Interviewer: What is the target?

Designer: It is an acetyltransferase from the Pseudomonadaceae, or possibly one domain of it.

Interviewer: The target's sequence is: MEPILKLDSARLRMRQWRDDDLPAFARMSADPRVMRYFPKPLSHLESAAMIGRLRGHFAELGFGLWALERKDTGEFIGFTGLHVVGFKAPFTPAVEIGWRLAYDHWGLGFASEAAWTALGCGFERLELKEIVSFTAVNNQPSQKVMQAIGMQQDESGSFDHPNLEDGHPLKPHVLYRISHEQWLKTLKP

The starting minibinder, with 66 residues, is: DESAEERFRELFERLLREGMSPKRAWFRLFKAYMKHRKTDKDGRQDKSMSKYFERFAKFFEYDFFR

This is the structural model for those sequences.
């Protein structure tokens, strides 16, 4: 299968990670406003390690979480893309869609724009039949992105994240899904 | 279905013998499984092979993405 190393949206290049993305990625990963719904902020070393894992997914499978660059400024602003779910849950096996943006780039529709482009890639180029997304129950900003790209909440699919300890405030998660057929309907309003 | 599980194991092992990495082999079979997976009477997809694919999900490292 030919690797999908880049995608484009109207305002964003969705590209491979570069070593010089690390300072900006580490800054956003240490920002408590960005990391509010994650177990902890990342250190610089942990940020570098995560970039390495994301590059590995591309090297192995030919797709992953693309680095996002604004076309108008050339700035790295975060990531969006697809990843195989790496834990066991009632909805697995699955491919998830995910995103994270530096705080100064929130509220401009960038996550939704890039995520919409990634869905098209998943359904048409990877020939996936379904894509999922999930987050902590109180993460309203990410749920709004899921809704904006046409995903529907699977209310019976709510689950406790297996990689968080019992009692952790972020452990309860909601599940969203979109099938290839549902995605096609969003193209035909 | 035990025969579907045996077929998965045989195909997976064949792909490994052909030099495919475990992650790439898993994903190829996952796509084939999802393509032919039937929908039950409630509109939900049949998950009869899910435990096999979940068993190998450990090949993929976990991160929180949103």

What is the site like?

Designer: The binder's second and third helices lie against a largely nonpolar surface that includes the target's L61, V84 and P93. Its tail reaches into a pocket lined by the target's F79, E96, W99 and M146. Every structure and outcome here is computed rather than measured, with effects on binding judged from how well the modelled interfaces rate.

Interviewer: Each variant is compared with the template, the best design so far. What happens with S to D at position 21 and F to E at position 30 of the binder?

Designer: The calculation strongly disfavors them and finds no reliable binding arrangement. In the template, S21 hydrogen-bonds to the target's E60, and F30 rests on its P93, A94 and V95. The mutations would put one negative charge beside another and a second on a nonpolar patch, so either could be responsible.

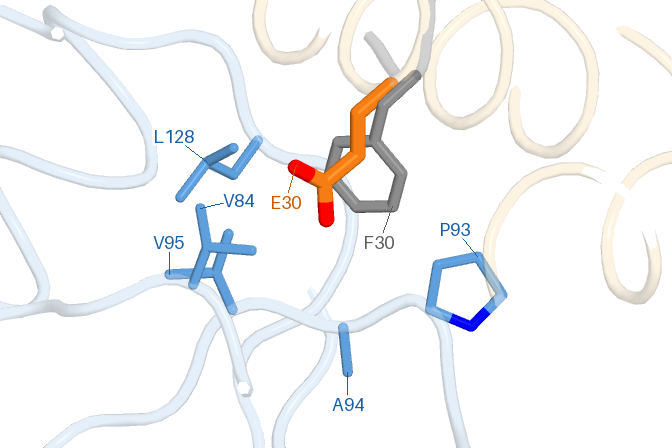
F to E at position 30, overlaid on the template's pose near the target's P93, A94 and V95, with the old side chain gray, the new one orange and target residues blue. Dashes in these pictures mark polar contacts in a single prediction; the text counts only contacts that most of the models share.

Interviewer: What about K to R at position 31, F to M at position 53 and F to Y at position 64?

Designer: The predicted effect is negative. The binder's R31 adds a salt bridge to the target's E127, while M53 and Y64 keep their predecessors' partners. Elsewhere, K47 loses its hydrogen bond to the target's P90, and R66 loses some pocket packing. Those losses may outweigh the gain.

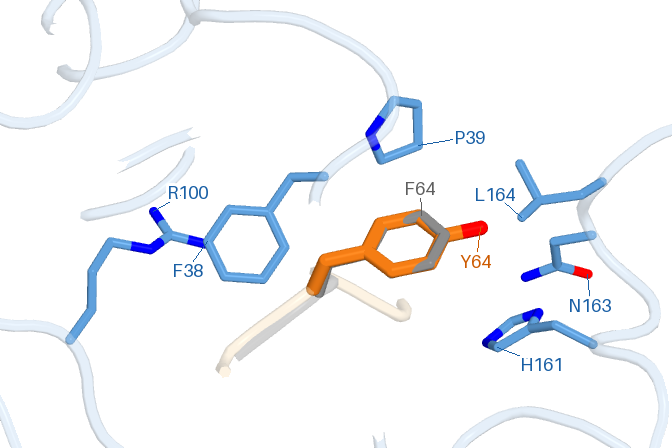
F to Y at position 64, with the target's F38, P39, H161 and L164.

Interviewer: And R to K at position 24, F to R at position 27 and F to W at position 65?

Designer: This variant is heavily disfavored, with no dependable pose. The template's F27 sits among the target's L61, F63, V84 and L128, a poor environment for a charge. Tryptophan might also crowd the pocket that F65 fills, and lysine might miss R24's hydrogen bond to the target's E60 backbone.

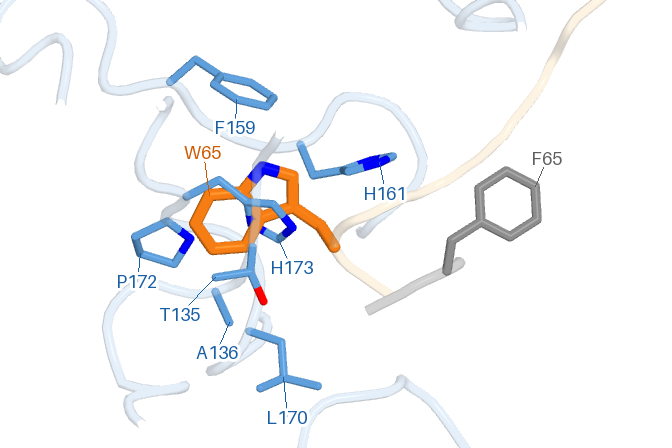
F to W at position 65, overlaid on the template's pose, with the target's F159, H161 and H173.

Interviewer: Suppose we take Y to N at position 62 and R to N at position 66.

Designer: The calculation favors that pair, and it becomes the template. N62 gives up tyrosine's contact with the target's H161 but hydrogen-bonds to the backbone of G86 and F87. N66 loses arginine's salt bridge to the target's E96, yet keeps bonds to I97, S133 and T135 and adds bonding to W99. Compact amides may suit these backbone groups well, though neither mutation can be credited alone.

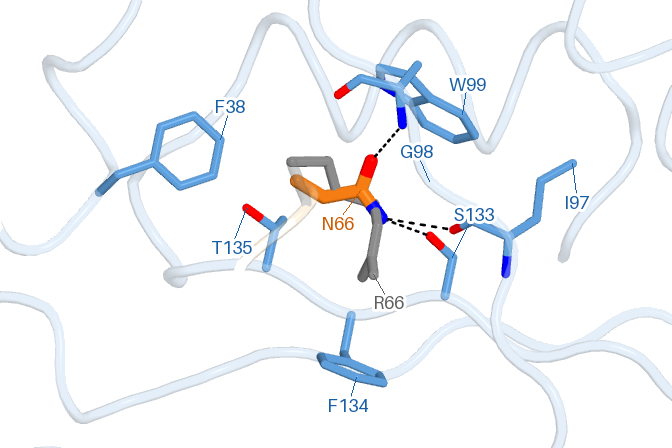
R to N at position 66, with the target's I97, W99, S133 and T135.

Interviewer: On that template, how do F to M at position 60, F to Y at position 64 and F to M at position 65 fare?

Designer: Their predicted effect is strongly negative. M60 no longer reaches the target's L61, and Y64 loses L164. M65 lacks phenylalanine's contacts with the target's M50 and L54 and its backbone bond to W99. Flexible methionine probably fills these spaces less well than a flat ring.

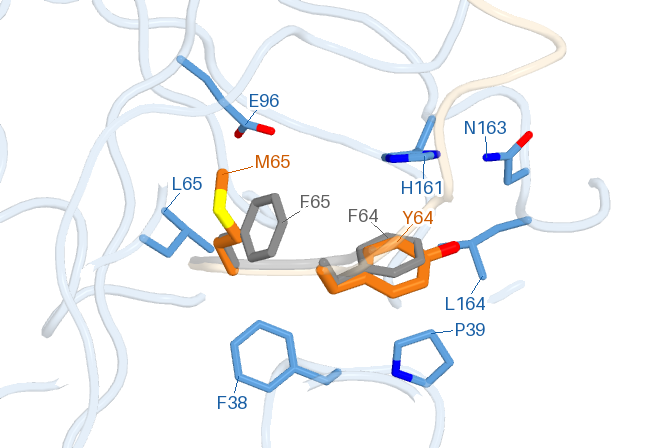
F to M at position 65 and F to Y at position 64, with the target's F38, L65, E96 and L164.

Interviewer: What of K to R at position 31 with N to F at position 66?

Designer: They are disfavored by the calculation. R31 again pairs with the target's E127. F66 lies along target residues E96 to W99 but makes none of asparagine's hydrogen bonds, and neighboring F65 loses its backbone bond to W99. Nonpolar contact seems a poor substitute here.

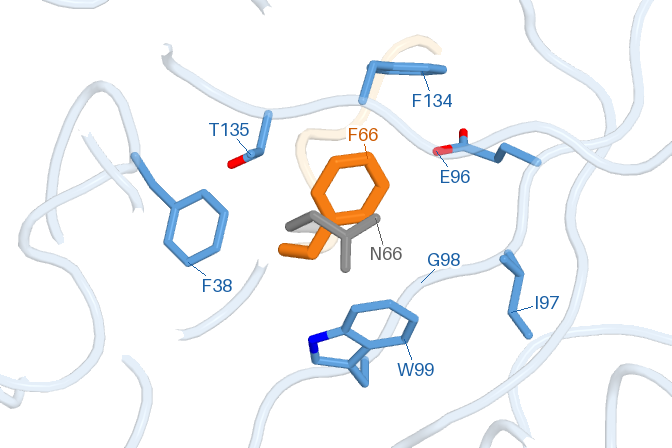
N to F at position 66, with the target's E96, I97, G98 and W99.

Interviewer: How about F to V at position 53 and E to I at position 61?

Designer: The effect is predicted to be negative. V53 still touches the target's P93, and I61 still touches R53, so the contacts do not explain it. A smaller side chain against the proline, or losing a negative charge near the arginine, could matter.

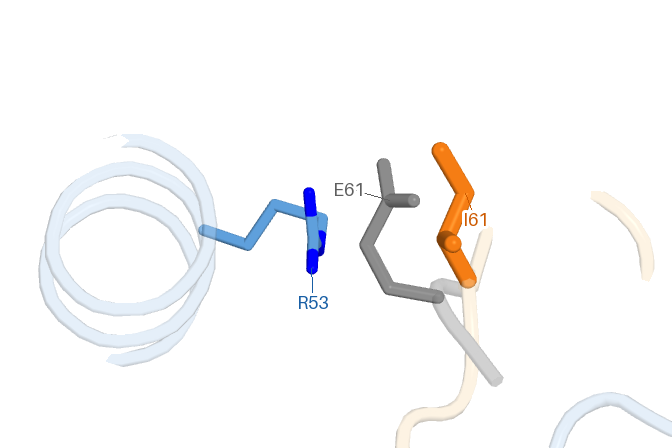
E to I at position 61, beside the target's R53.

Interviewer: Take R to Q at position 44, F to L at position 60 and N to Q at position 66.

Designer: That combination is sharply disfavored. Position 44 has no lasting target contact either way. L60 trades the target's L61 for G86. Q66 makes hydrogen bonds of its own, but loses those to the target's W99 and S133, suggesting that an amide's reach matters as well as its chemistry.

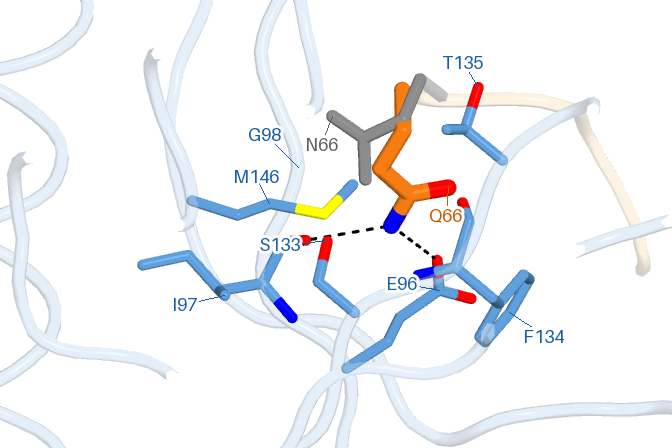
N to Q at position 66, with the target's E96, I97, S133 and T135.

Interviewer: What follows from D to I at position 63 and N to L at position 66?

Designer: A large negative predicted effect. The pose shifts, and neither new residue holds a steady contact. D63's salt bridge to the target's R53 and N66's hydrogen bonds disappear, and even F27 and F60 lose packing. The polar side chains probably help hold the tail in place.

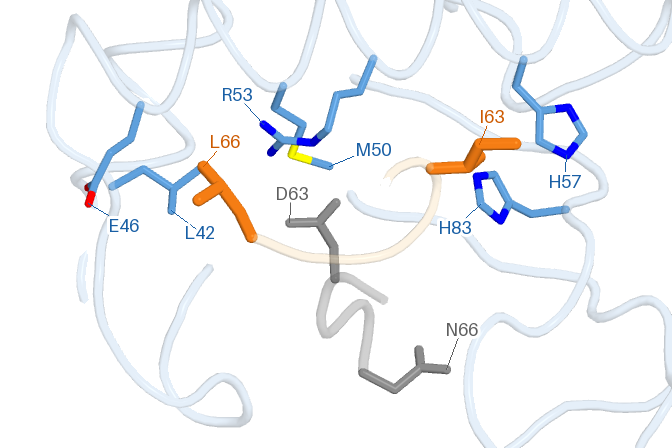
N to L at position 66 and D to I at position 63, with the template overlaid on the variant's pose near the target's M50, R53 and H83.

Interviewer: What about F to L at position 30, K to M at position 31 and K to V at position 47?

Designer: The calculation disfavors this variant. L30 keeps only the target's P93, losing A94 and V95. M31 lies against the target's L126 and L128 but cannot make lysine's hydrogen bond, and V47 loses the bond to P90. The contacts gained elsewhere apparently do not compensate.

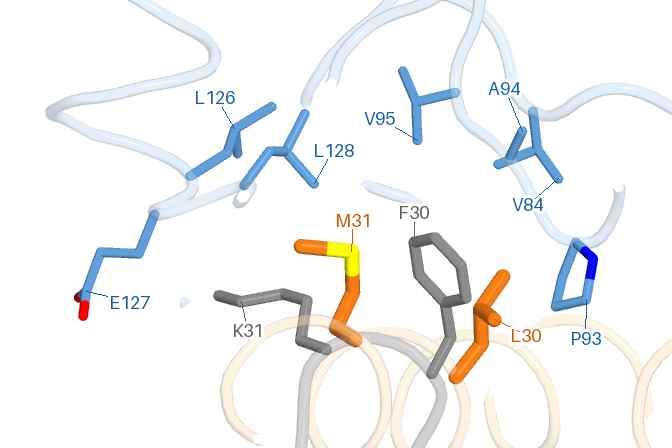
F to L at position 30 and K to M at position 31, with the target's P93, A94, V95 and L126.

Interviewer: And S to Q at position 50, E to Q at position 54 and A to I at position 57?

Designer: The predicted effect is positive, and these are carried forward into the template. S50 and A57 hardly reach the target, whereas Q50 hydrogen-bonds to the backbone of its P90 and T92, and I57 rests on G86 and F87. Q54 keeps its contact with the target's K88 and adds bonds to A89 and T92. Together they plausibly fit the third helix more closely to this loop, despite small packing losses elsewhere.

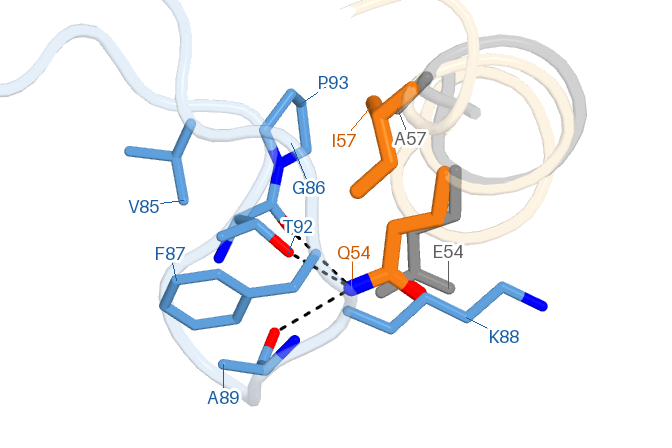
E to Q at position 54 and A to I at position 57, with the target's G86, F87, K88, A89 and T92.

Interviewer: From there, what do R to K at position 24, K to R at position 31 and F to V at position 60 do?

Designer: They are disfavored. K24 only grazes the target's E60, and V60 loses the target's L61. The salt bridge from R31 to the target's E127 returns, again without a net predicted benefit.

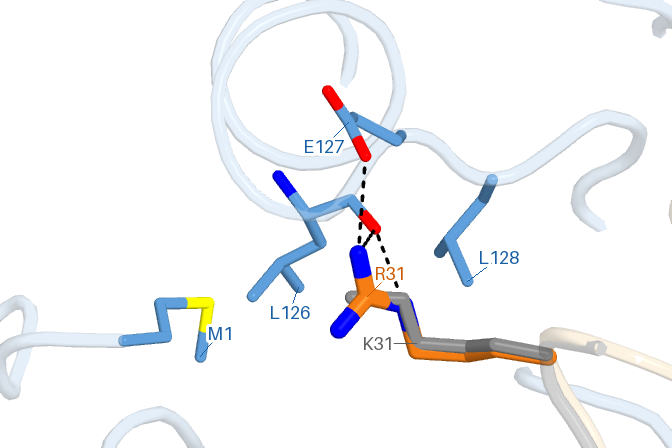
K to R at position 31, with the target's L126, E127 and L128.

Interviewer: Consider K to R at position 31, F to N at position 65 and N to F at position 66.

Designer: The prediction is negative. R31 behaves as before, but the tail rearranges. N65 leaves the pocket for the target's L42, F64 moves toward the target's L65 and F79, and F66 takes over F64's former partners. N62 also loses its backbone bonds. The pocket seems to attract an aromatic ring, at the expense of the tail's polar contacts.

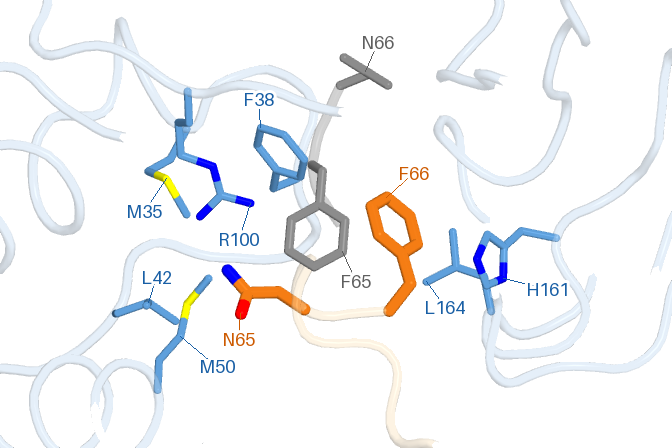
N to F at position 66 and F to N at position 65, with the template overlaid on the variant's pose near the target's F38, L42 and H161.

Interviewer: What happens with F to V at position 60, E to N at position 61 and F to D at position 64?

Designer: This set is disfavored by the calculation. V60 has no stable partner, and N61 leaves the target's R53. D64 hydrogen-bonds to the target's H161 but loses P39 and L164, so the likely cost is reduced packing along the tail.

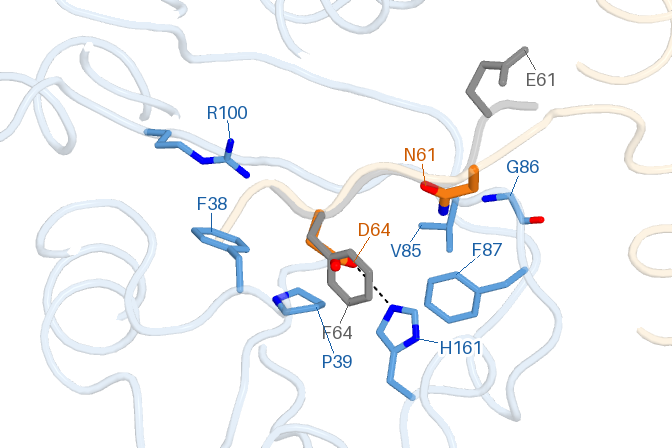
F to D at position 64 and E to N at position 61, with the target's F38, P39, G86 and H161.

Interviewer: How do F to I at position 27, I to V at position 57 and D to F at position 63 compare?

Designer: Their predicted effect is markedly negative. I27 retains only the target's L61 from its hydrophobic cluster. The binder's F63 gains packing but gives up the salt bridge to the target's R53. V57 keeps its loop contacts and adds the target's P93, making it the least likely cause.

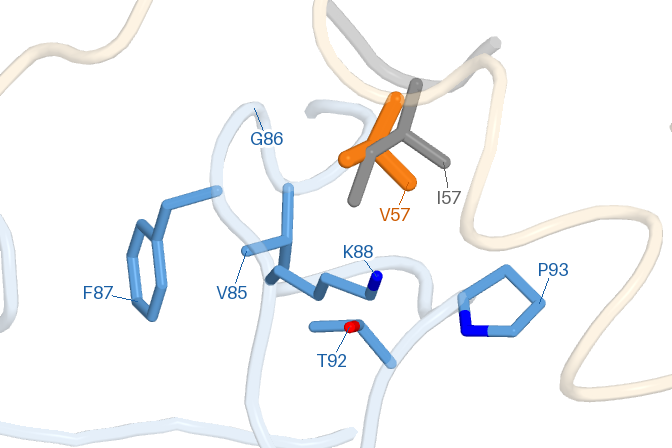
I to V at position 57, with the target's G86, F87 and P93.

Interviewer: And F to V at position 60 with N to F at position 66?

Designer: The calculation strongly disfavors the pair. V60 again misses the target's L61, while F66 scarcely meets the target and loses asparagine's hydrogen bonds. N62, D63 and F64 also shed contacts, suggesting that the disturbance spreads along the tail.

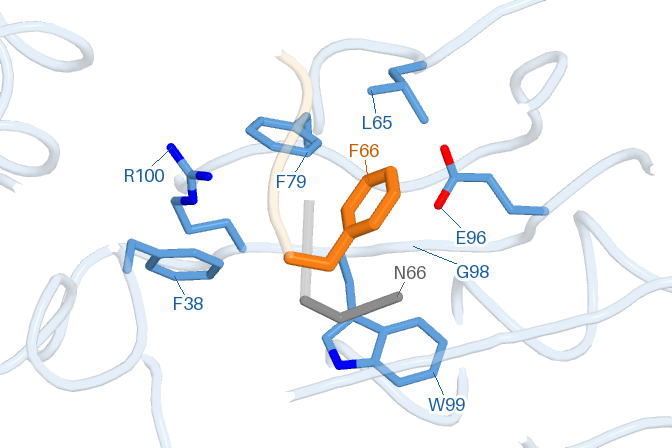
N to F at position 66, with the target's F38, F79 and R100.

Interviewer: What about R to K at position 24, F to H at position 27 and Q to E at position 54?

Designer: The predicted effect is severely negative, and no trustworthy pose emerges. Histidine would bring a polar ring into F27's hydrophobic cluster, while glutamate cannot donate hydrogen bonds as Q54 can. Earlier templates bind in the models with E54, so position 27 is the stronger suspect.

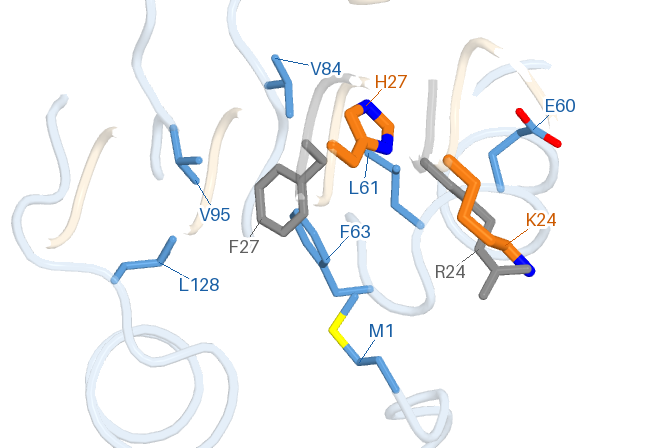
F to H at position 27 and R to K at position 24, overlaid on the template's pose near the target's E60, L61, F63 and L128.

Interviewer: Which design is best overall?

Designer: It is the template carrying Q50, Q54, I57, N62 and N66. The calculation favors it over the start by a wide margin, and its interface is confidently predicted. Its sequence is: DESAEERFRELFERLLREGMSPKRAWFRLFKAYMKHRKTDKDGRQDKSMQKYFQRFIKFFENDFFN

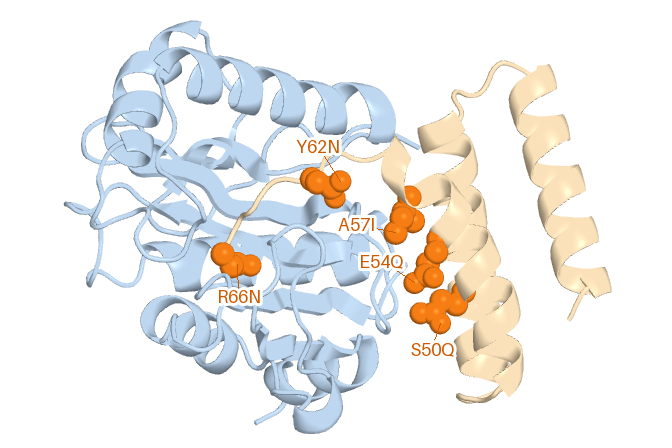
The final complex, with the target pale blue, the binder pale orange and side chains that differ from the start as orange spheres.

Interviewer: So what does this target want from a binder?

Designer: The predictions favor phenylalanine at binder positions 27, 30, 60, 64 and 65, covering the nonpolar patches and filling the pocket. They favor amides that reach the target's backbone, with glutamine at 50 and 54 and asparagine at 62 and 66. A branched nonpolar residue suits 57, and aspartate at 63 pairs with the target's R53.

They argue against shrinking those aromatic residues or making them polar, placing nonpolar side chains at 63 or 66, and counting on an extra salt bridge at 31 to offset losses elsewhere. Every variant combines mutations, so these individual preferences remain inferences.